Engineer: The starting design is an antibody Fv against the YcgL domain-containing protein COC09_02890 from a Gammaproteobacteria bacterium.

The target sequence is: MTTQTERTCEIYRCSYKEGMYLYIDKKDKLDDLPDALKKKIGQPELSMTLTITAETKLANANPKAILAALDTQGFYLQMPINPIDYMQEVNEQNYFLGKESG

The starting Fv is: VH: EVQLLESGGGLVQPGGSLRLSCAASGFNIGNYLPMWVRQAPGKGLEWVSGIYAGTDLTVYADSVKGRFTISRDNSKNTLYLQMNSLRAEDTAVYYCAYTYYSRSRLTVRNIWGQGTMVTVSS VL: DIQMTQSPSTLSASVGDRVTITCRASQSVSSYLAWYQQKPGKAPKLLIYKASILLSGVPSRFSGSGSGTEFTLTISSLQPDDFATYYCQQFNDGWTFGQGTKVEIK

Predicted starting complex, target first:
């Protein structure tokens, strides 16, 4: 169970793909992220700074998942929504997830 | 009780396929970082694949890229490894493992299964 | 993949000895390094996360240090339960393991 937290986040637009965003805690540095991640995002450009809580309303992102990822791995990578790719992912997840009802 | 149970191992010919499963009980896998690790008989540990949390950003060892696919099903609390184009050098015990780290609470948890044997032989 | 090299490969020691195991990476892994213990027929156990964070339930005689390309695991006073094989693992790019260090009774 994730404890409710608050973080001031820097949100970067990633050049690798339109609609890809990287979230980090403002206290952290991009240079400290794993090289595996840096290889996958291209050039990040700061887009905004936002304070996020578990109740923050975000388009296309779950604030609780963001806070958990920032606490556990130091970043959250928001992938772009491609309608074709999204439907394929949803169908695969629904098939394998089976019982996930939320 | 916290447990991981791997299944799906067995004997397969070179070029064949297997799908490994790792069913978790006693904890929710959603905030944990999963990996598959293998160990050939009498040999050391070899990392196979893993997933970063929140984005399903997958990573693979060079020796398995293009042949293996890691995935997870949070509704079944289960991690998978699809193994295609199997080779003799893939023969090993395959472990699943989960790590949880909370830097705000200074807490680390690490859970391993008991392993499932995969033998690739003609 | 990043190569991880441990030294020594095998170490003979007596109960009470100070034991040091070194792990060297082929390129910088920052502090993205973990240490594991494995006993025959058992799954590995994580001891140290991010180079120096001791897991709960791991005795305080275990400690880790280093960053970049050189890391050490130290057991300050070896106990009978500590005879095992130890692995480092980097998780900066890939999550590669070292080849292992077997600690044997002298």
């Amino acid at each position: 169970m994730t404890t409710q937290t608050e973080r001031t986040c820097e949100i970067y637009r990633c050049s690798y793909k339109e609609g890809m965003y990287l979230y980090i805690d403002k206290k952290d540095k991009l240079d400290d992220l794993p090289d595996a991640l840096k290889k996958k995002i291209g050039q990040p450009e700061l887009s905004m700074t936002l304070t996020i809580t578990a109740e923050t309303k975000l388009a296309n992102a779950n604030p609780k998942a963001i806070l958990a990822a920032l606490d556990t791995q130091g970043f959250y990578l928001q992938m772009p929504i491609n309608p074709i790719d999204y439907m394929q992912e949803v169908n695969e997840q629904n098939y394998f997830l089976g019982k996930e009802s939320g | 009780e916290v447990q991981l149970l791997e299944s799906g191992g067995g004997l397969v010919q070179p070029g064949g396929s297997l799908r490994l499963s790792c069913a978790a009980s006693g904890f929710n896998i959603g905030n944990y970082l999963p990996m598959w690790v293998r160990q050939a008989p009498g040999k050391g540990l070899e990392w196979v694949s893993g997933i970063y949390a929140g984005t399903d950003l997958t990573v693979y060892a060079d020796s398995v890229k293009g042949r293996f696919t890691i995935s997870r099903d949070n509704s079944k609390n289960t991690l998978y490894l699809q193994m295609n184009s199997l080779r003799a050098e893939d023969t090993a015990v395959y472990y699943c493992a989960y790590t949880y780290y909370s830097r705000s609470r200074l807490t680390v948890r690490n859970i391993w299964g008991q392993g499932t044997m995969v033998t690739v032989s003609s | 993949d990043i190569q991880m090299t441990q030294s020594p490969s095998t170490l003979s020691a007596s109960v009470g000895d100070r034991v040091t195991i070194t792990c060297r990476a082929s390129q910088s892994v920052s502090s993205y390094l973990a240490w594991y213990q494995q006993k025959p027929g058992k799954a590995p156990k994580l001891l140290i996360y991010k180079a120096s964070i001791l897991l709960s339930g791991v005795p305080s005689r275990f400690s880790g240090s280093g960053s970049g390309t050189e890391f050490t695991l130290t057991i300050s006073s070896l106990q009978p339960d500590d005879f095992a094989t130890y692995y480092c693992q980097q998780f900066n790019d890939g999550w590669t393991f070292g080849q292992g260090t077997k600690v044997e009774i002298k």

How does it sit, numbering each chain sequentially?

Analyst: VH CDR-H3 meets the helix carrying target D71 and T72, while CDR-H2 lies against target Q73, F75, L77 and K40. VL covers the stretch from target D32 to K39. Every structure and every gain, loss or lack of change here is computed, not measured.

Engineer: What does VH S104R do in CDR-H3?

Analyst: The serine hydrogen-bonds to target D71 through both backbone and side chain. Predicted affinity decreases sharply, and no reliable pose emerges. Although arginine complements aspartate in charge, it is probably too long to replace this close contact.

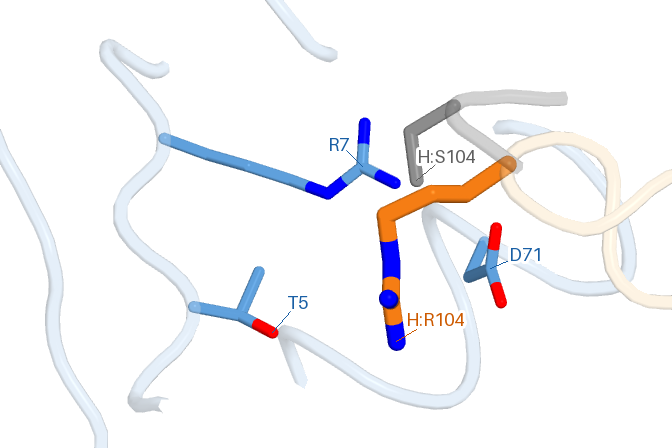
VH S104R near target T5, R7 and D71, with the old side chain gray, the new one orange and target residues blue. Each close-up shows one of several predicted models, with close polar atoms joined by dashes; the discussion ignores those that don't recur across predictions.

Engineer: And VH N31V+L33T with VL N92D?

Analyst: VH N31 grazes target A68 and T72, and VH L33 grazes Q73. VL N92 hydrogen-bonds to target D35 and the backbone of D35 and A36. The predicted effect is strongly negative, with no dependable pose. Putting an aspartate against target D35 could cause repulsion, but the changes cannot be separated.

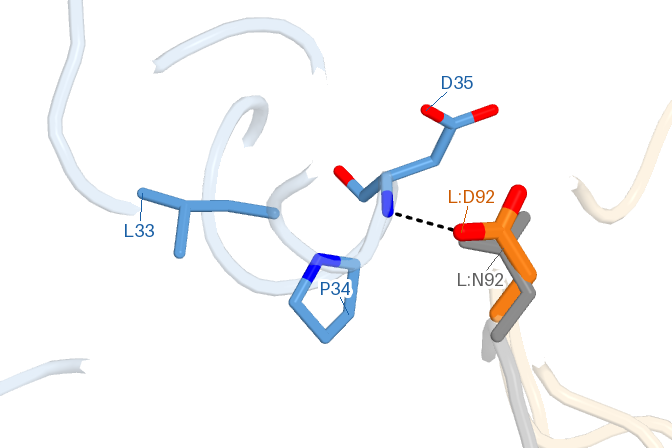
VL N92D beside target L33, P34 and D35.

Engineer: What about VH G54Y in CDR-H2?

Analyst: The glycine only brushes target Y76. This change is predicted to be beneficial and joins the parent sequence. The pose shifts, and the tyrosine packs against target A65, A68, A69 and Y76. Small helical alanines leave room for a ring, so it likely covers a nonpolar surface that glycine leaves bare.

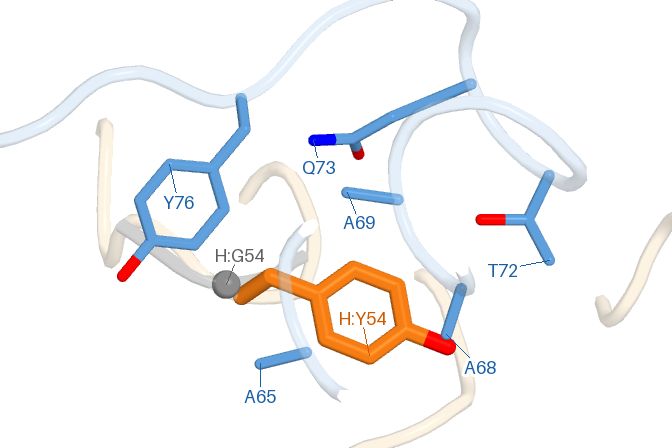
VH G54Y with target A65, A68, A69 and Y76, the old binder overlaid on the new pose.

Engineer: How does VH Y101E fare?

Analyst: This CDR-H3 tyrosine hardly touches target D71 and T72. Predicted binding is much weaker. Glutamate makes equally little contact, but VH R103 loses its bonds to target D28 and L70 and moves to Q73. The tyrosine may therefore support the loop's shape.

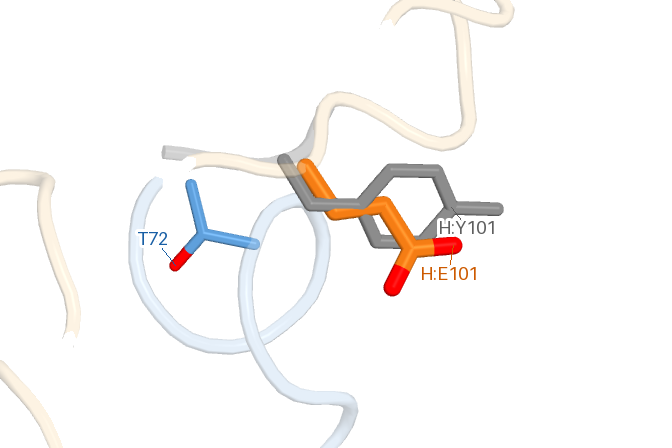
VH Y101E near target T72.

Engineer: And its neighbour, with VH Y100T?

Analyst: VH Y100 packs on target T72. The change is predicted to be neutral and is not kept. Threonine scarcely reaches T72, but the backbone of VH Y101 gains a hydrogen bond to it, perhaps compensating.

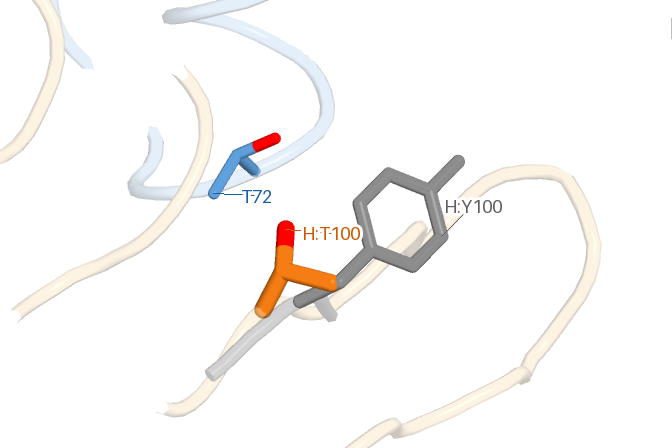
VH Y100T beside target T72.

Engineer: What happens with VH L33I+R105T+R109L?

Analyst: In the parent sequence, L33 skims target Q73 and neither CDR-H3 arginine holds a steady contact. Predicted affinity increases, so all three are carried forward. The pose shifts and VH T105 packs on target T2, while VH I33 still only skims Q73 and VH L109 has no lasting contact. These contacts explain little, and no single change can take the credit.

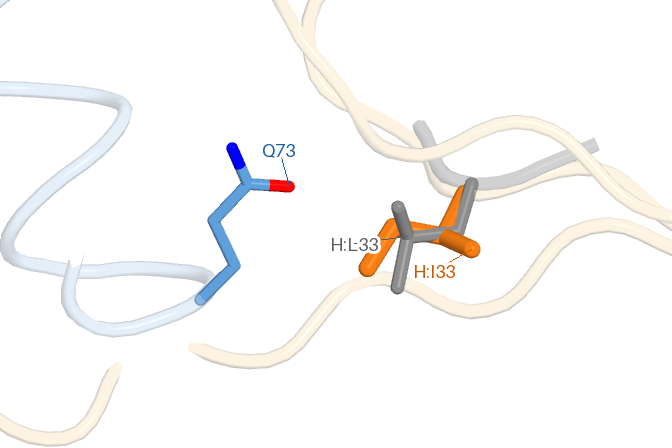
VH L33I near target Q73.

Engineer: What does VH L57V do in CDR-H2?

Analyst: The leucine rests on target L37 and K40. The predicted effect is negative. Valine keeps K40 but loses L37, and a new backbone hydrogen bond from VH T58 to target K40 apparently cannot offset that. The shorter side chain likely underfills the patch.

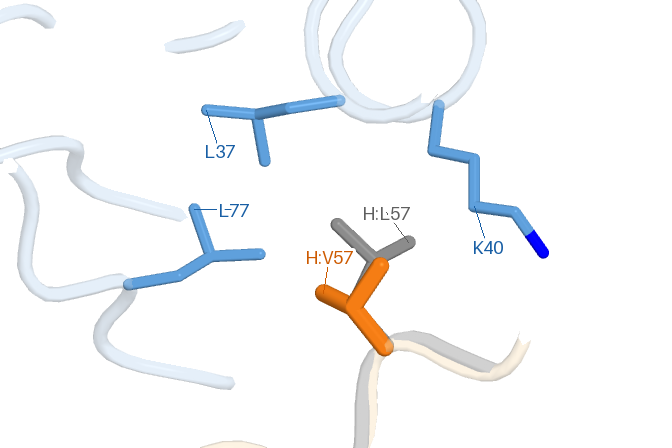
VH L57V with target L37, K40 and L77, the old binder overlaid on the new pose.

Engineer: How about VH Y54G with VL Y32F+D93Y?

Analyst: VH Y54 covers the target's alanine patch and Y76. VL Y32 hydrogen-bonds to the target D32 backbone and packs on L33 and P34, while VL D93 lies against target D35 and forms a salt bridge with K39. This mutant is predicted to be highly deleterious, and its pose is uncertain. It removes a ring already predicted to help, a hydroxyl and a charge, so all could contribute.

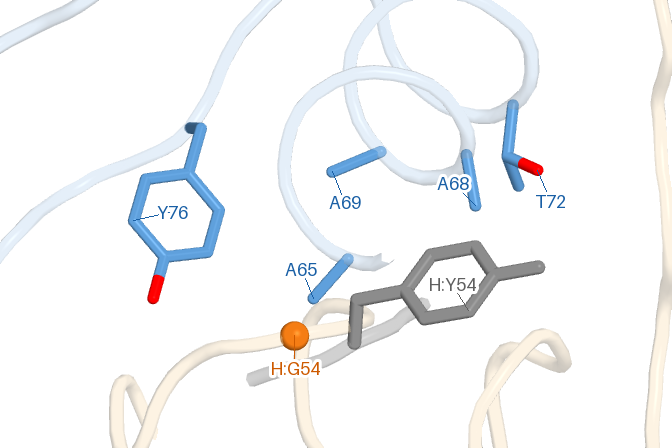
VH Y54G with target A65, A68, A69, T72 and Y76.

Engineer: And VH R103K?

Analyst: This CDR-H3 arginine forms a salt bridge with target D28, hydrogen-bonds to the L70 backbone and packs on D71, despite sitting near the like-charged R7. Its backbone also bonds to D71. Predicted binding is weaker. Lysine retains only those backbone bonds, suggesting that charge alone cannot replace the reach and multiple hydrogen-bond donors of arginine.

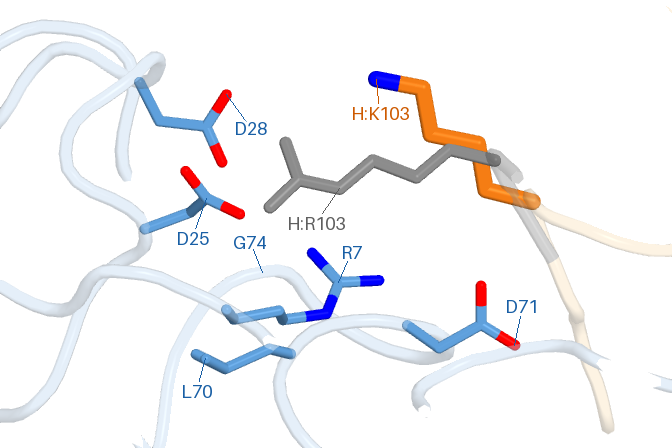
VH R103K among target R7, D28, L70 and D71.

Engineer: What about VH L57F with VL Y32W+D93Y?

Analyst: VH L57 contacts target L37 and K40, VL Y32 holds target D32 through P34, and VL D93 pairs with target K39. Predicted affinity decreases substantially. VH F57 adds target A36, but VL W32 keeps only P34, and VL Y93 packs on D35, A36 and K39 without a salt bridge. VH Y52 and Y100 also lose packing. The lost VL polar contacts are plausible causes, though this mutant isolates neither.

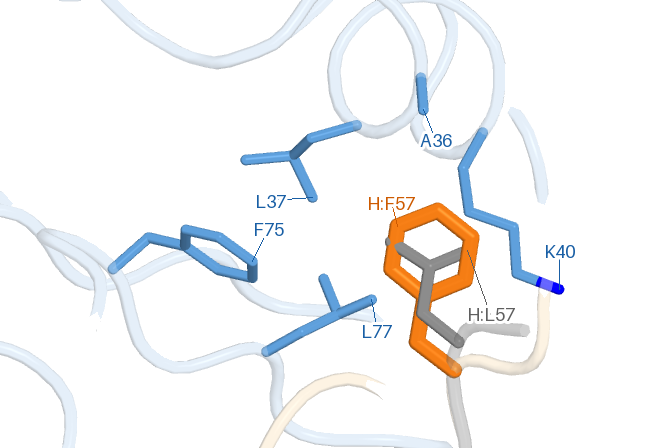
VH L57F with target A36, L37, K40, F75 and L77.

Engineer: And VH Y54S+R103I with VL F91L?

Analyst: VH Y54 lies on the target's alanines, VH R103 links target D28, L70 and D71, and VL F91 lightly touches target P34. The predicted effect is severely negative, leaving no trustworthy pose. Serine cannot cover the same surface and isoleucine cannot form a salt bridge, but each change's share is unknown.

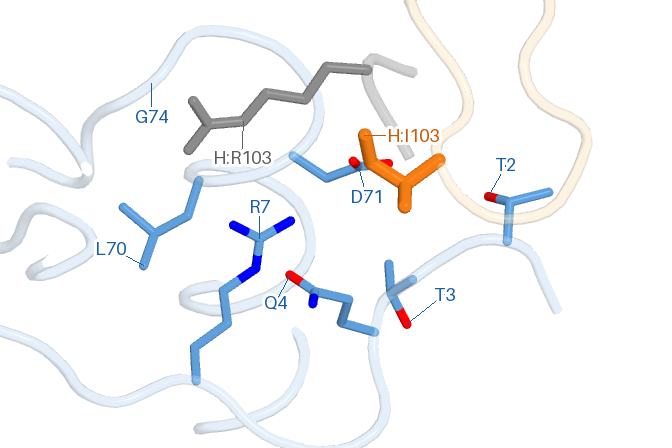
VH R103I near target R7, L70 and D71, the mutant overlaid on the earlier design's pose.

Engineer: What does VH Y100T do in the current parent sequence?

Analyst: Here the tyrosine hydrogen-bonds to target T2 as well as packing on T72. Predicted affinity is essentially unchanged, and the tyrosine stays. Threonine again barely meets T72 while the VH Y101 backbone gains a bond to it, so this ring seems dispensable.

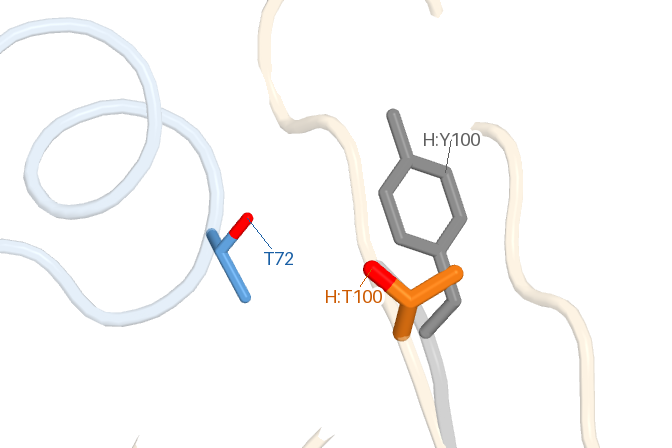
VH Y100T near target T72, the old binder overlaid on the new pose.

Engineer: How does VH Y52W fare in CDR-H2?

Analyst: The tyrosine packs on target P34 and F75. The change is predicted to be deleterious. Tryptophan keeps both and adds Q73, so the contacts do not explain the result. The larger ring may simply fit less comfortably.

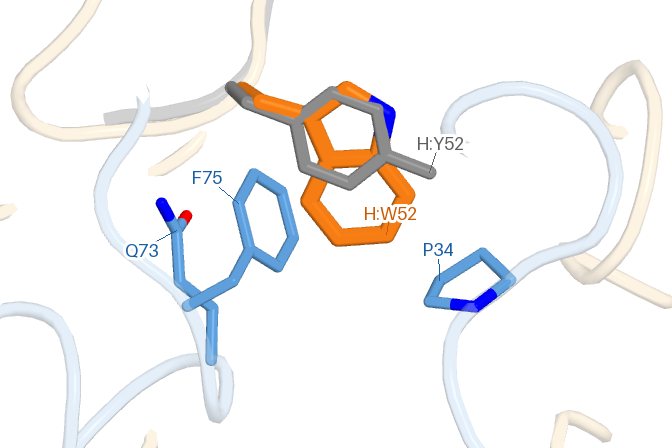
VH Y52W with target P34, Q73 and F75, the old binder overlaid on the new pose.

Engineer: And VL Y32R in CDR-L1?

Analyst: The tyrosine bonds to the target D32 backbone and rests on L33 and P34. The predicted effect is neutral, so the parent sequence stands. Arginine reproduces these contacts, suggesting that a long side chain with a suitably placed donor can substitute for the ring.

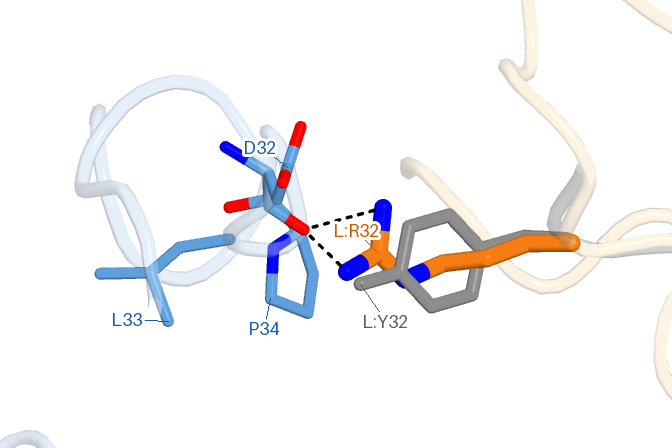
VL Y32R with target D32, L33 and P34, the old binder overlaid on the new pose.

Engineer: What happens with VH Y101I?

Analyst: The tyrosine makes only glancing contact with target D71 and T72. Predicted affinity decreases steeply. VH I101 packs on T72 and bonds to it through its backbone, and VH I33 also reaches T72, but VH Y100 loses it. As with glutamate, VH R103 leaves target D28 for Q73, supporting the idea that the tyrosine helps position that arginine.

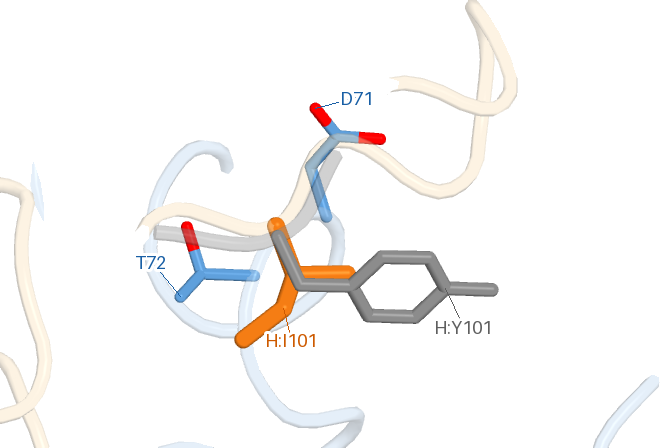
VH Y101I beside target D71 and T72.

Engineer: What about VH L57F alone?

Analyst: The leucine sits against target L37 and K40. Predicted binding is stronger, and the change enters the parent sequence. Phenylalanine keeps both contacts and reaches target A36 and L77, probably filling the patch more fully. The VH Y101 backbone gains a bond to target T72, although VH Y52 loses P34 and VH Y100 loses T72. The earlier combination's predicted loss thus points to its VL changes, alone or together with this ring.

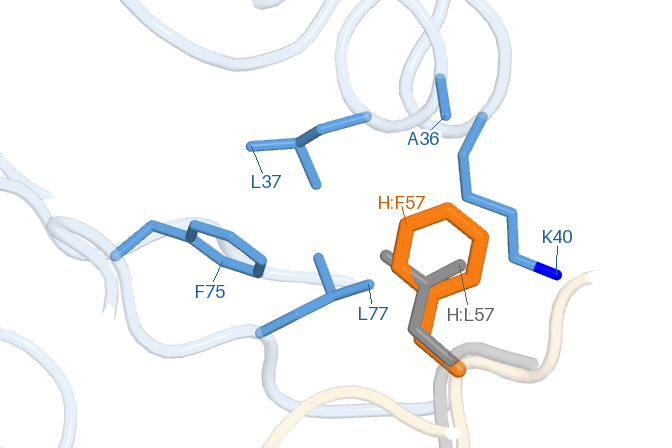
VH L57F with target A36, L37, K40 and L77, the old binder overlaid on the new pose.

Engineer: And VH Y54N+T55V with VL D93F?

Analyst: VH Y54 covers the target's alanines and Y76, VH T55 hydrogen-bonds to the target L77 backbone, and VL D93 pairs with target K39. The mutant is predicted to be strongly deleterious. VH N54 bonds to target Q73 and the L77 backbone and keeps Y76, but leaves the alanines. VH V55 packs on target L77 and M79 without the hydrogen bond, VL F93 keeps the packing without the salt bridge, and VH F57 loses L77. The new contacts seem poor replacements, though no change is isolated.

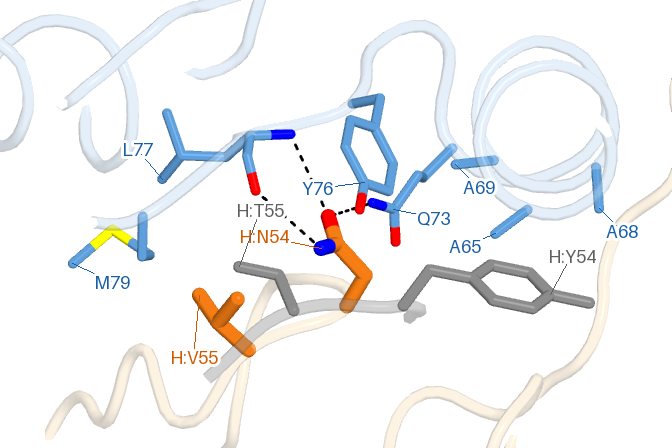
VH Y54N+T55V with target A65, A68, A69, Q73, Y76, L77 and M79.

Engineer: Which design comes out best overall?

Analyst: The one carrying VH L33I+G54Y+L57F+R105T+R109L, with VL unchanged. Its predicted binding is far stronger than the starting design's, and its interface is modelled with confidence.

Its sequence is: VH: EVQLLESGGGLVQPGGSLRLSCAASGFNIGNYIPMWVRQAPGKGLEWVSGIYAYTDFTVYADSVKGRFTISRDNSKNTLYLQMNSLRAEDTAVYYCAYTYYSRSTLTVLNIWGQGTMVTVSS VL: DIQMTQSPSTLSASVGDRVTITCRASQSVSSYLAWYQQKPGKAPKLLIYKASILLSGVPSRFSGSGSGTEFTLTISSLQPDDFATYYCQQFNDGWTFGQGTKVEIK

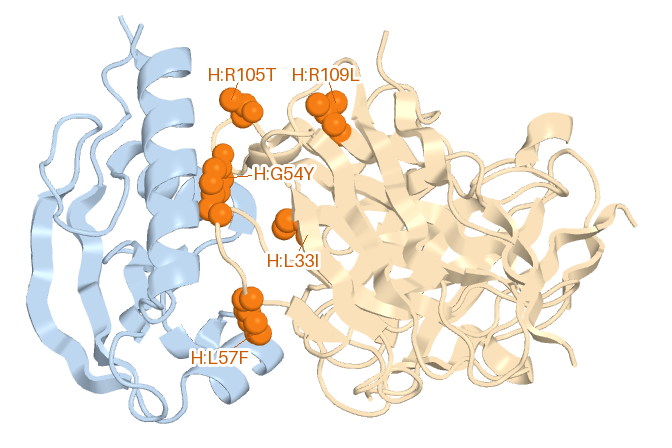
The whole final complex, with the target pale blue, the binder pale orange and side chains that differ from the start as orange spheres.

Engineer: So what does this target want from a binder?

Analyst: The predictions favor aromatic cover in CDR-H2: tyrosine at VH 54 over target A65, A68, A69 and Y76, and phenylalanine at VH 57 over A36, L37, K40 and L77. In CDR-H3, they favor arginine at VH 103 reaching target D28 and L70, serines at VH 102 and 104 bonding to D71, and tyrosine at VH 101, apparently as support. VH 100 tolerates threonine, and VL 32 accepts tyrosine or arginine, both bonding to the target D32 backbone.

They also favor keeping VH T55 against target L77, VL N92 against D35 and VL D93 against K39, though those change only in combinations. They argue against shrinking VH 54 or 57, enlarging VH 52 or 104, and replacing VH Y101 or R103, even where the replacement gains contacts or keeps the charge.